A phenylalanine sits next to a proline on a loop of the SOUL heme-binding protein from Candidatus Pelagibacterales, offering a broad aromatic ring for a partner to lean on. That protein is our target, and the partner is an 86-residue minibinder. Every structure and binding outcome here is predicted by computer, and none comes from an experiment.

The target sequence: MKKFLSIVFLSLIITSNSMSYEEANYEVVKKNEVYEIRKYSDRLAIETDISNEGNSFRKLFNYISGNNTKNEEIKMTTPVTQMEKKGNMTMQFYLPSRFNKENIPSPSNPDVKILNIKGGYYAVIRYSGRASDKNFIKHKSILENELKKDNMIILSPPIKATYDGPFTLPMNRRNEAMFEINIKNKGEI

The starting binder: MPPVYNLELKNGDSAVIDMEKETAVITDKDGKVIAEIKPAPGAIEVLPVPGAPAIGSYILERKESDDDDDTLILRDPDDNLLVEAT

In silico complex, binder last:
């Protein structure tokens, strides 16, 4: 398993008062004492590789701060996600729901890519505490084992989602580990 | 982790980071505030000091370790490392 970045990435926005960021809407279609299954609609995101120390967050942050073809400032959302793609760790910021393929500004930095994330079903385990690799691996493993017990088909690498900034105490943090799943079997029988 | 960090930055500036108030204040070598975040409903306040460049955002990161203390990492708008503090 590749190492996940253990750094809690959040800008010092710099907003001293808005403690809540937009989050993509989802429907909880199943929930048990360990995890829930969420249905997400299509989402737009920006993405960059985590091949260089410390600058992936800055690249994405610069895009939403105006480093795009329209010089448009875009409000940050939650979560920030990390996952492996093609052997490399990657980071994603999700765009506010007002964006679509027609109005999203193109990145000025060639290392930043626009993603159209198809809607689908995700199994999610929510946990508090440190946003560390150890805590993520623990909860990702719990989720993976429960999905296997429930005969769910896992379609993605593990996804690390962080919702809070550097000021949030670990006991108050919302951390999540996720897998995209195939619901054709719906964990039934 | 301490509730307030009083930090000397690599460029000679200083920072006071208050984890309970969720504020950060950066002052230059002359003691002038050059960047600040305040709690306010629905607003961001940045205090550019006259004569100081108002440029980009500072980024505060919290590097969490399973076995060690957390580290605060502050970078300037050009992504230069200003401080690592535990």
């Amino acid at each position: 398993m590749k190492k996940f970045l253990s750094i809690v990435f959040l800008s010092l926005i710099i907003t001293s008062n808005s403690m809540s960021y937009e989050e993509a809407n989802y429907e909880v279609v199943k929930k048990n004492e360990v995890y829930e299954i969420r249905k997400y609609s299509d989402r737009l995101a920006i993405e960059t590789d985590i091949s260089n120390e410390g600058n992936s967050f800055r690249k994405l942050f610069n895009y939403i701060s105006g480093n795009n073809t329209k010089n448009e400032e875009i409000k940050m959302t939650t979560p920030v996600t990390q996952m492996e793609k093609k052997g490399n760790m990657t980071m994603q910021f999700y765009l506010p729901s007002r964006f679509n393929k027609e109005n999203i500004p193109s990145p000025s930095n060639p290392d930043v890519k626009i993603l159209n994330i198809k809607g689908g079903y995700y199994a999610v385990i929510r946990y508090s505490g440190r946003a560390s690799d150890k805590n993520f691996i623990k909860h990702k493993s719990i989720l993976e084992n429960e999905l296997k017990k429930d005969n769910m088909i896992i379609l993605s690498p593990p996804i690390k989602a962080t919702y809070d900034g550097p000021f949030t105490l670990p006991m108050n943090r919302r951390n999540e580990a996720m897998f995209e799943i195939n619901i054709k079997n719906k964990g039934e029988i | 982790m301490p509730p307030v960090y009083n930090l000397e930055l690599k460029n000679g500036d200083s920072a006071v980071i208050d984890m309970e108030k969720e504020t950060a204040v950066i002052t230059d070598k002359d003691g002038k505030v050059i960047a600040e975040i305040k709690p306010a409903p629905g607003a961001i306040e940045v205090l550019p000091v006259p004569g100081a460049p108002a440029i980009g955002s500072y980024i505060l990161e919290r590097k969490e370790s399973d076995d060690d203390d957390d580290t605060l990492i502050l970078r300037d708008p050009d992504d230069n490392l200003l401080v690592e503090a535990t």

The ring is target F167, initially surrounded by binder I17, M19, E22 and L60. On a target helix, F57 and R58 meet binder I59, while an acidic binder loop faces target R130 and R173. Each step makes substitutions in the best design so far and is compared with it.

What do K38I and P39T do in the binder's fifth strand? Predicted binding is weaker, and the starting design stays. Neither original residue holds a steady contact with the target, and the variant cannot be placed reliably. Losing a charge and a rigid proline might disturb the strand, but the contacts offer no explanation.

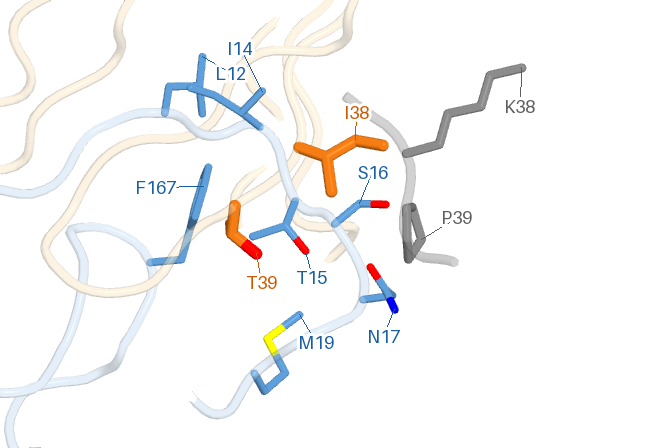
K38I and P39T are overlaid on the earlier pose near target M19 and F167, with old side chains in gray, new ones in orange and target residues in blue. Only one of the repeated predictions is pictured each time, with dashes for its possible hydrogen bonds; a bond that most other predictions lack is treated as absent in the text.

How about A24L in the third strand, with E61L and R62F in the seventh? The trio is predicted to be harmful and is dropped. Binder R62 normally rests on target P166 and hydrogen-bonds to its backbone, which a phenylalanine side chain cannot do. Binder E61 only grazes that proline, and A24 has no steady contact. With no trustworthy pose for the variant, the cause stays open.

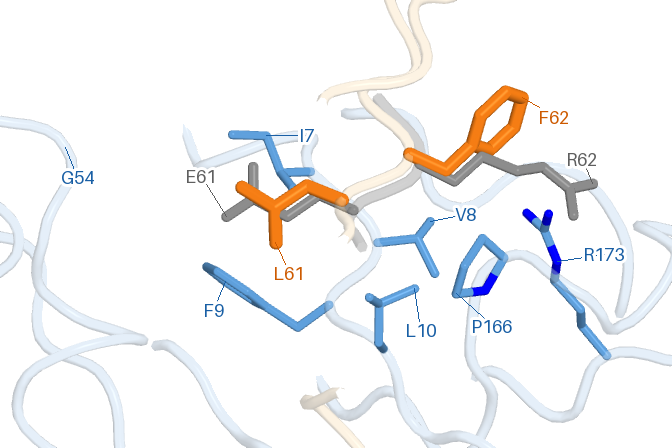
R62F and E61L are shown with target residues including P166 and R173.

What follows from I59D and R62N in the seventh strand, plus P77D in a loop? Predicted affinity falls sharply, so all three are discarded. Beforehand, binder I59 lies against target F57 and R58, binder R62 holds target P166, and binder P77 brushes target R58. The new pose is uncertain. Putting a charged aspartate where isoleucine covers an aromatic ring is plausibly costly, though this step cannot single it out.

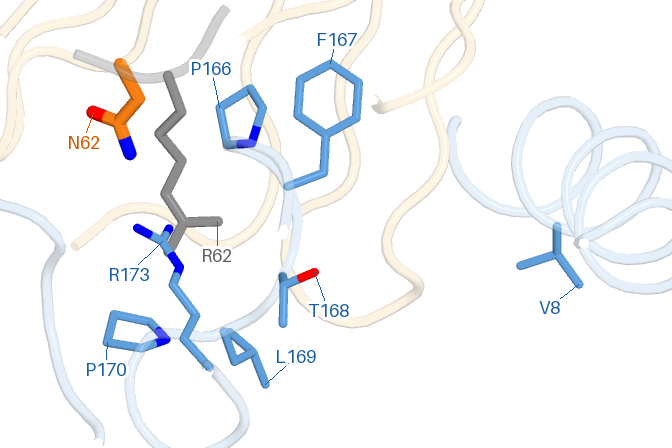
R62N appears with target P166, F167 and R173.

Where do P39R, I55N and D79N take the design? Predicted binding is stronger, and all three carry forward. In the fifth strand, binder R39 makes a backbone hydrogen bond to target Y21, where proline had no steady contact. Binder loop residue 79 stays against target R58, trading a salt bridge for a hydrogen bond. Binder loop position 55 has no steady partner either way, and binder S57 slips off target F61. The new backbone bond may contribute to the gain.

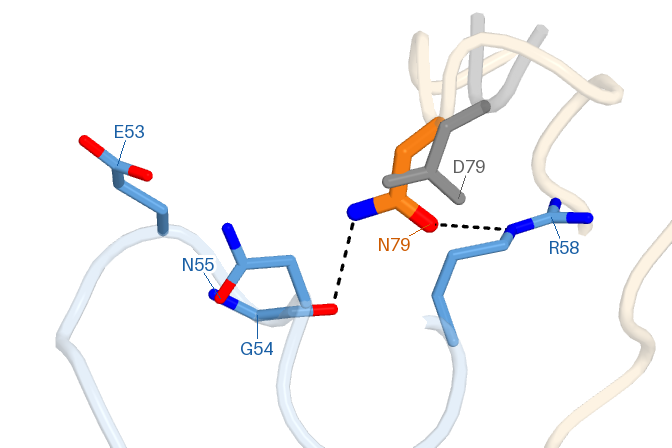
D79N is shown beside target E53, G54, N55 and R58.

What happens with M19F in a loop and I44Y in the sixth strand? Predicted affinity rises, making this the best design so far. Binder F19 covers target P166 as well as the F167 that methionine touched. Binder Y44 settles against target F57 and M91, whereas isoleucine only skimmed P166. Binder R39 and P41 also gain contacts, while R62 and E64 lose some. The two rings probably cover hydrophobic surface more fully, although their shares cannot be separated.

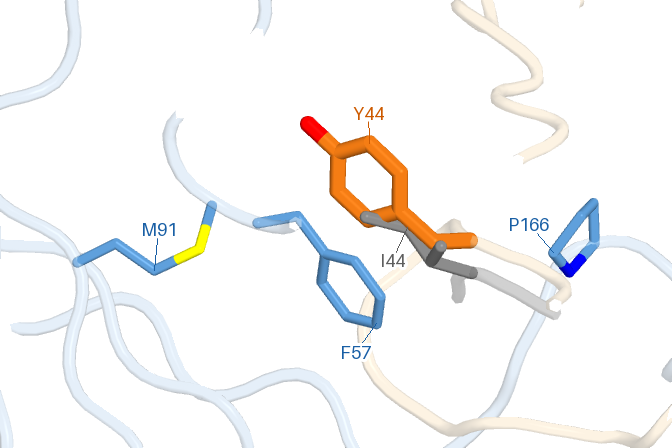
I44Y is shown with target F57, M91 and P166.

And D18E in the second strand, with F19R and E64A in loops? These are predicted to be harmful, and none is kept. Binder position 18 hardly reaches target F167 in either form. Binder R19 keeps that ring but loses target P166. Binder A64 touches target S132, giving up glutamate's salt bridge to R173 and its hydrogen bond to the A131 backbone. Either loss could matter, as could the contacts that binder R39 and A40 shed.

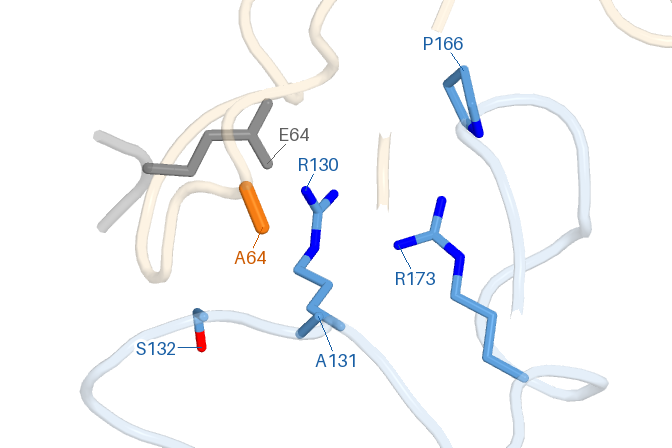
E64A is drawn among target R130, A131, S132 and R173.

How does the binder take I37Q in a loop and E45A in the sixth strand? The pair is predicted to be helpful and stays in. Binder Q37 touches target F167 just as isoleucine did. Binder A45 still lies against target P166 and F167, without glutamate's hydrogen bond to the F167 backbone, and binder R62 regains its bond to the P166 backbone. Removing a charge from this nonpolar spot may be worth more than the lost bond.

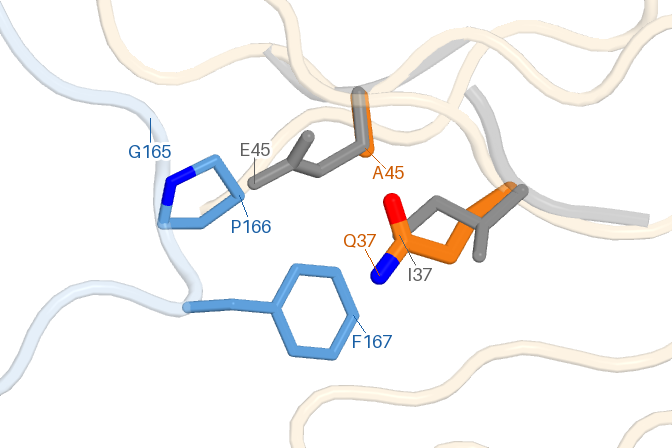
E45A and I37Q are shown by target G165, P166 and F167.

What comes of E22K, P41V and A43M? Predicted binding strengthens, and the design adopts all three. Binder loop residue 43 goes from faint contact to lying against target A131, P166 and R173, its backbone hydrogen-bonded to that of D164. In the fifth strand, binder V41 keeps target M76, T78 and V80, leaves Y21 and Y163, and reaches F57. Binder position 22 touches target F167 with either charge. A closer fit along binder residues 41 to 43 seems the likeliest reason.

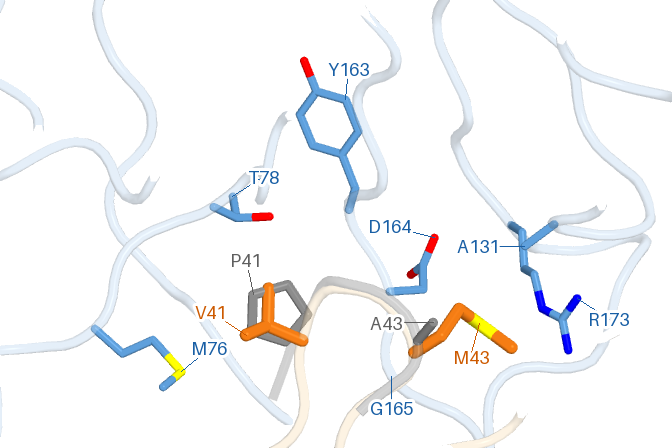
P41V and A43M appear with target M76, T78, A131, Y163, D164 and R173.

What is the effect of K22F in the third strand and A54N in a loop? Predicted affinity is about the same, so the best design so far stands. Binder F22 rests on target F167, as lysine and glutamate did, suggesting a tolerant position. Binder N54 loses alanine's contact with target S65, but neighboring binder N55 picks that serine up, perhaps compensating.

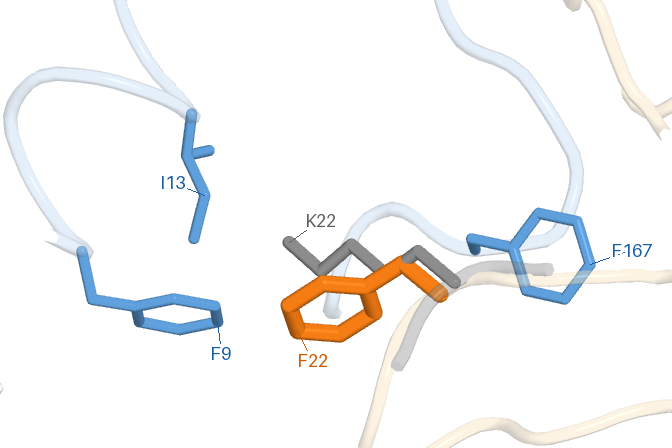
K22F is shown with target F9, I13 and F167.

How do three strand substitutions, V41T, R62I and R75Y, fare? They are predicted to be harmless but bring no gain, and are left out. Binder T41, shaped much like valine, keeps target F57, M76 and V80 while losing T78. Binder Y75 gives up a backbone hydrogen bond to target R58. Binder I62 stays on target P166 without arginine's hydrogen bond or its like charge near target R173. Those effects may cancel, and arginine appears dispensable at binder position 62 despite the earlier setbacks there.

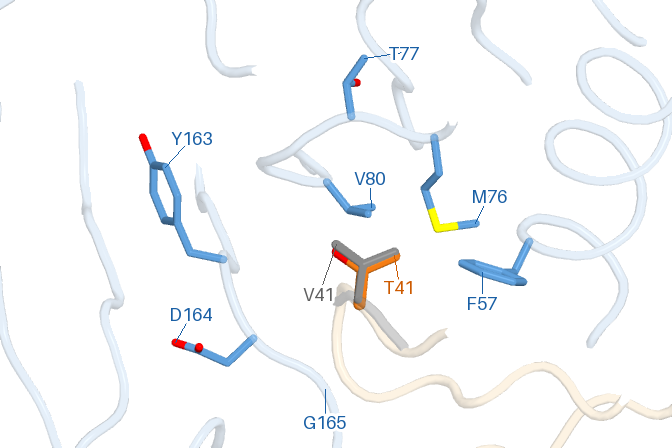
V41T is drawn with target F57, M76, V80 and Y163.

What about V46M in the sixth strand and E64W in the acidic loop? Predicted binding hardly moves, and neither is retained. Binder M46 meets target F57 and F61, as valine does. Binder W64 spreads across target R130, A131, S132, P170 and R173, but forfeits glutamate's salt bridge and hydrogen bond. Binder M43 also withdraws from target P166 and R173, so the extra coverage may simply offset the losses.

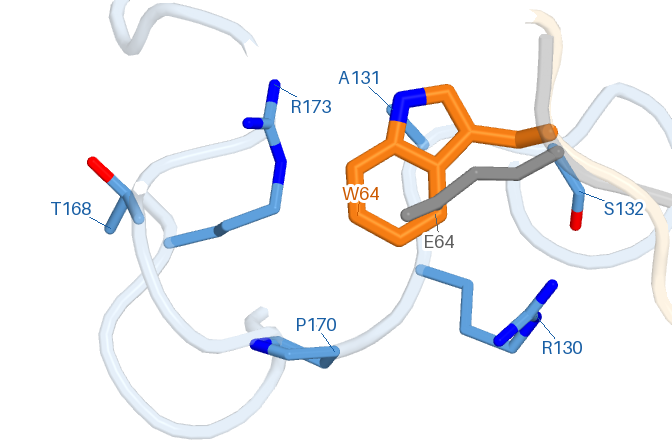
E64W is shown among target R130, A131, S132, P170 and R173.

Do F19L in a loop and S57N in the seventh strand change anything? Predicted affinity holds roughly level, and the design stays as it was. Binder L19 touches target F167 like the phenylalanine it replaces, so an aromatic ring seems optional there. Binder N57 keeps the backbone hydrogen bond to target R58 and adds contact with F61, while other contacts come and go around the interface.

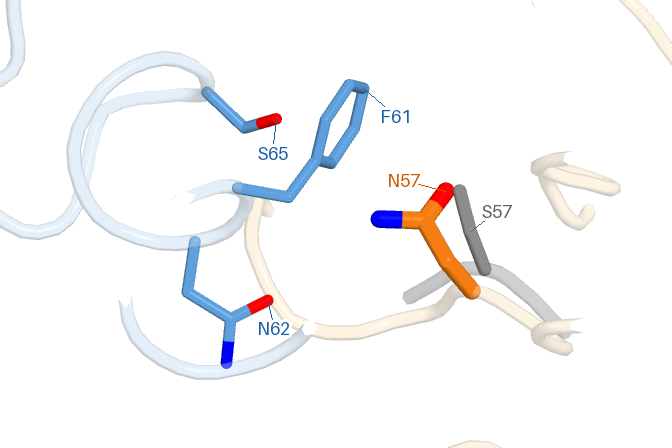
S57N appears beside target F61, N62 and S65.

What if the sixth strand receives Y44K and A45L? Predicted affinity falls, and both are set aside. Binder K44 still reaches target F57 but loses M91, while binder L45 adds target F167 to its contact with P166. Nearby, binder V41 comes away from target T78 and V80, and binder A40 loses its bond to target Y21. A charged lysine may suit this hydrophobic patch poorly, or the bulkier leucine may displace the segment.

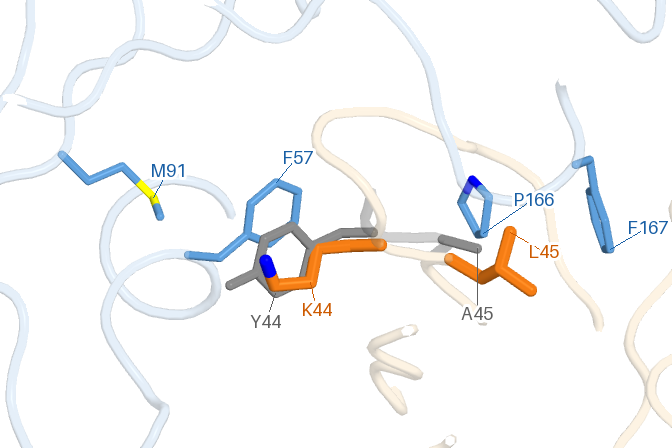
Y44K and A45L are shown with target F57, M91, P166 and F167.

How do I17L, S57Y and E64Y play out? Predicted binding is essentially unchanged, so they do not carry forward. Binder Y57 lies along target R58 and F61 and adds hydrogen bonds to R58 and N62. Binder Y64 covers target R130, A131, S132 and R173, replacing the salt bridge with a hydrogen bond. However, binder L17 nearly loses target F167, and binder M43 again leaves target P166 and R173. Gains in one place seem to be paid for in another.

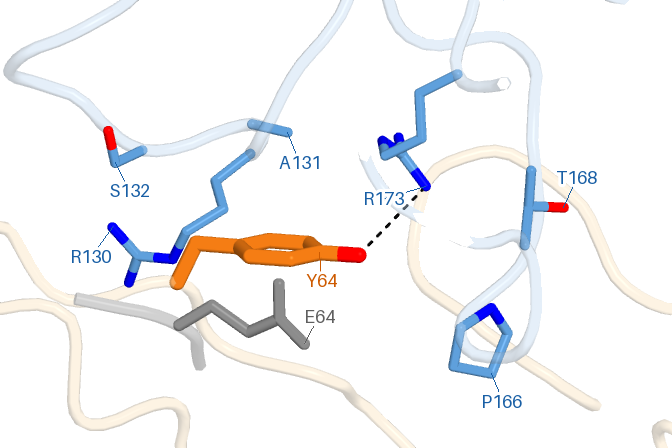
E64Y is drawn with target R130, A131, S132 and R173.

What results from A24M and K38M in the strands, with N79D in a loop? The set is predicted to be neutral and is not adopted. Binder M24 loses alanine's faint touch on target F167, and binder M38 gains contact with that ring as binder Q37 loses it. Binder D79 restores the salt bridge to target R58 but leaves target E53 and N55. This hints that D79N was not the main source of the earlier gain.

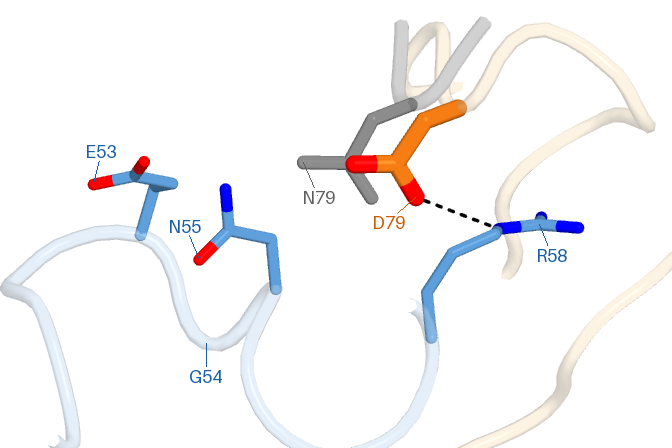
N79D is shown beside target E53, G54, N55 and R58.

The best design overall carries M19F, E22K, I37Q, P39R, P41V, A43M, I44Y, E45A, I55N and D79N. Its predicted binding is far stronger than that of the start, and its interface is modelled with confidence.

Its sequence: MPPVYNLELKNGDSAVIDFEKKTAVITDKDGKVIAEQKRAVGMYAVLPVPGAPANGSYILERKESDDDDDTLILRDPDNNLLVEAT

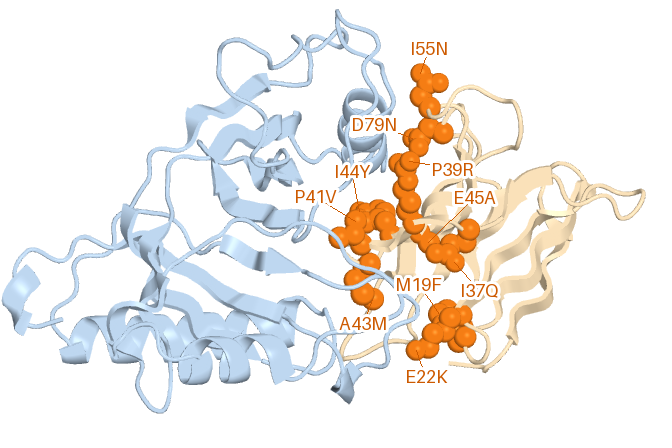
The final complex is shown with the target in pale blue, the binder in pale orange and the side chains that differ from the start as orange spheres.

For this target, the predictions favor a mostly hydrophobic stretch at binder positions 41 to 46. That means a compact branched residue at 41 against target M76 and V80, methionine at 43 near target A131 and P166, and tyrosine at 44 on target F57 and M91. Alanine suits binder position 45, and valine or methionine suits 46. Backbone hydrogen bonds to target Y21 and D164 tie this segment down, while nonpolar side chains at binder 19 and 59 cover target F167 and F57 respectively.

Around that core, the models favor meeting target R58 with backbone hydrogen bonds and asparagine or aspartate at binder 79, and target R173 with glutamate or a large aromatic at binder 64. Binder positions 22 and 57 accept varied side chains. The predictions argue against charges at binder 19, 44 and 59, and against shrinking 64 to alanine, though each of those warnings rests on substitutions made in combination.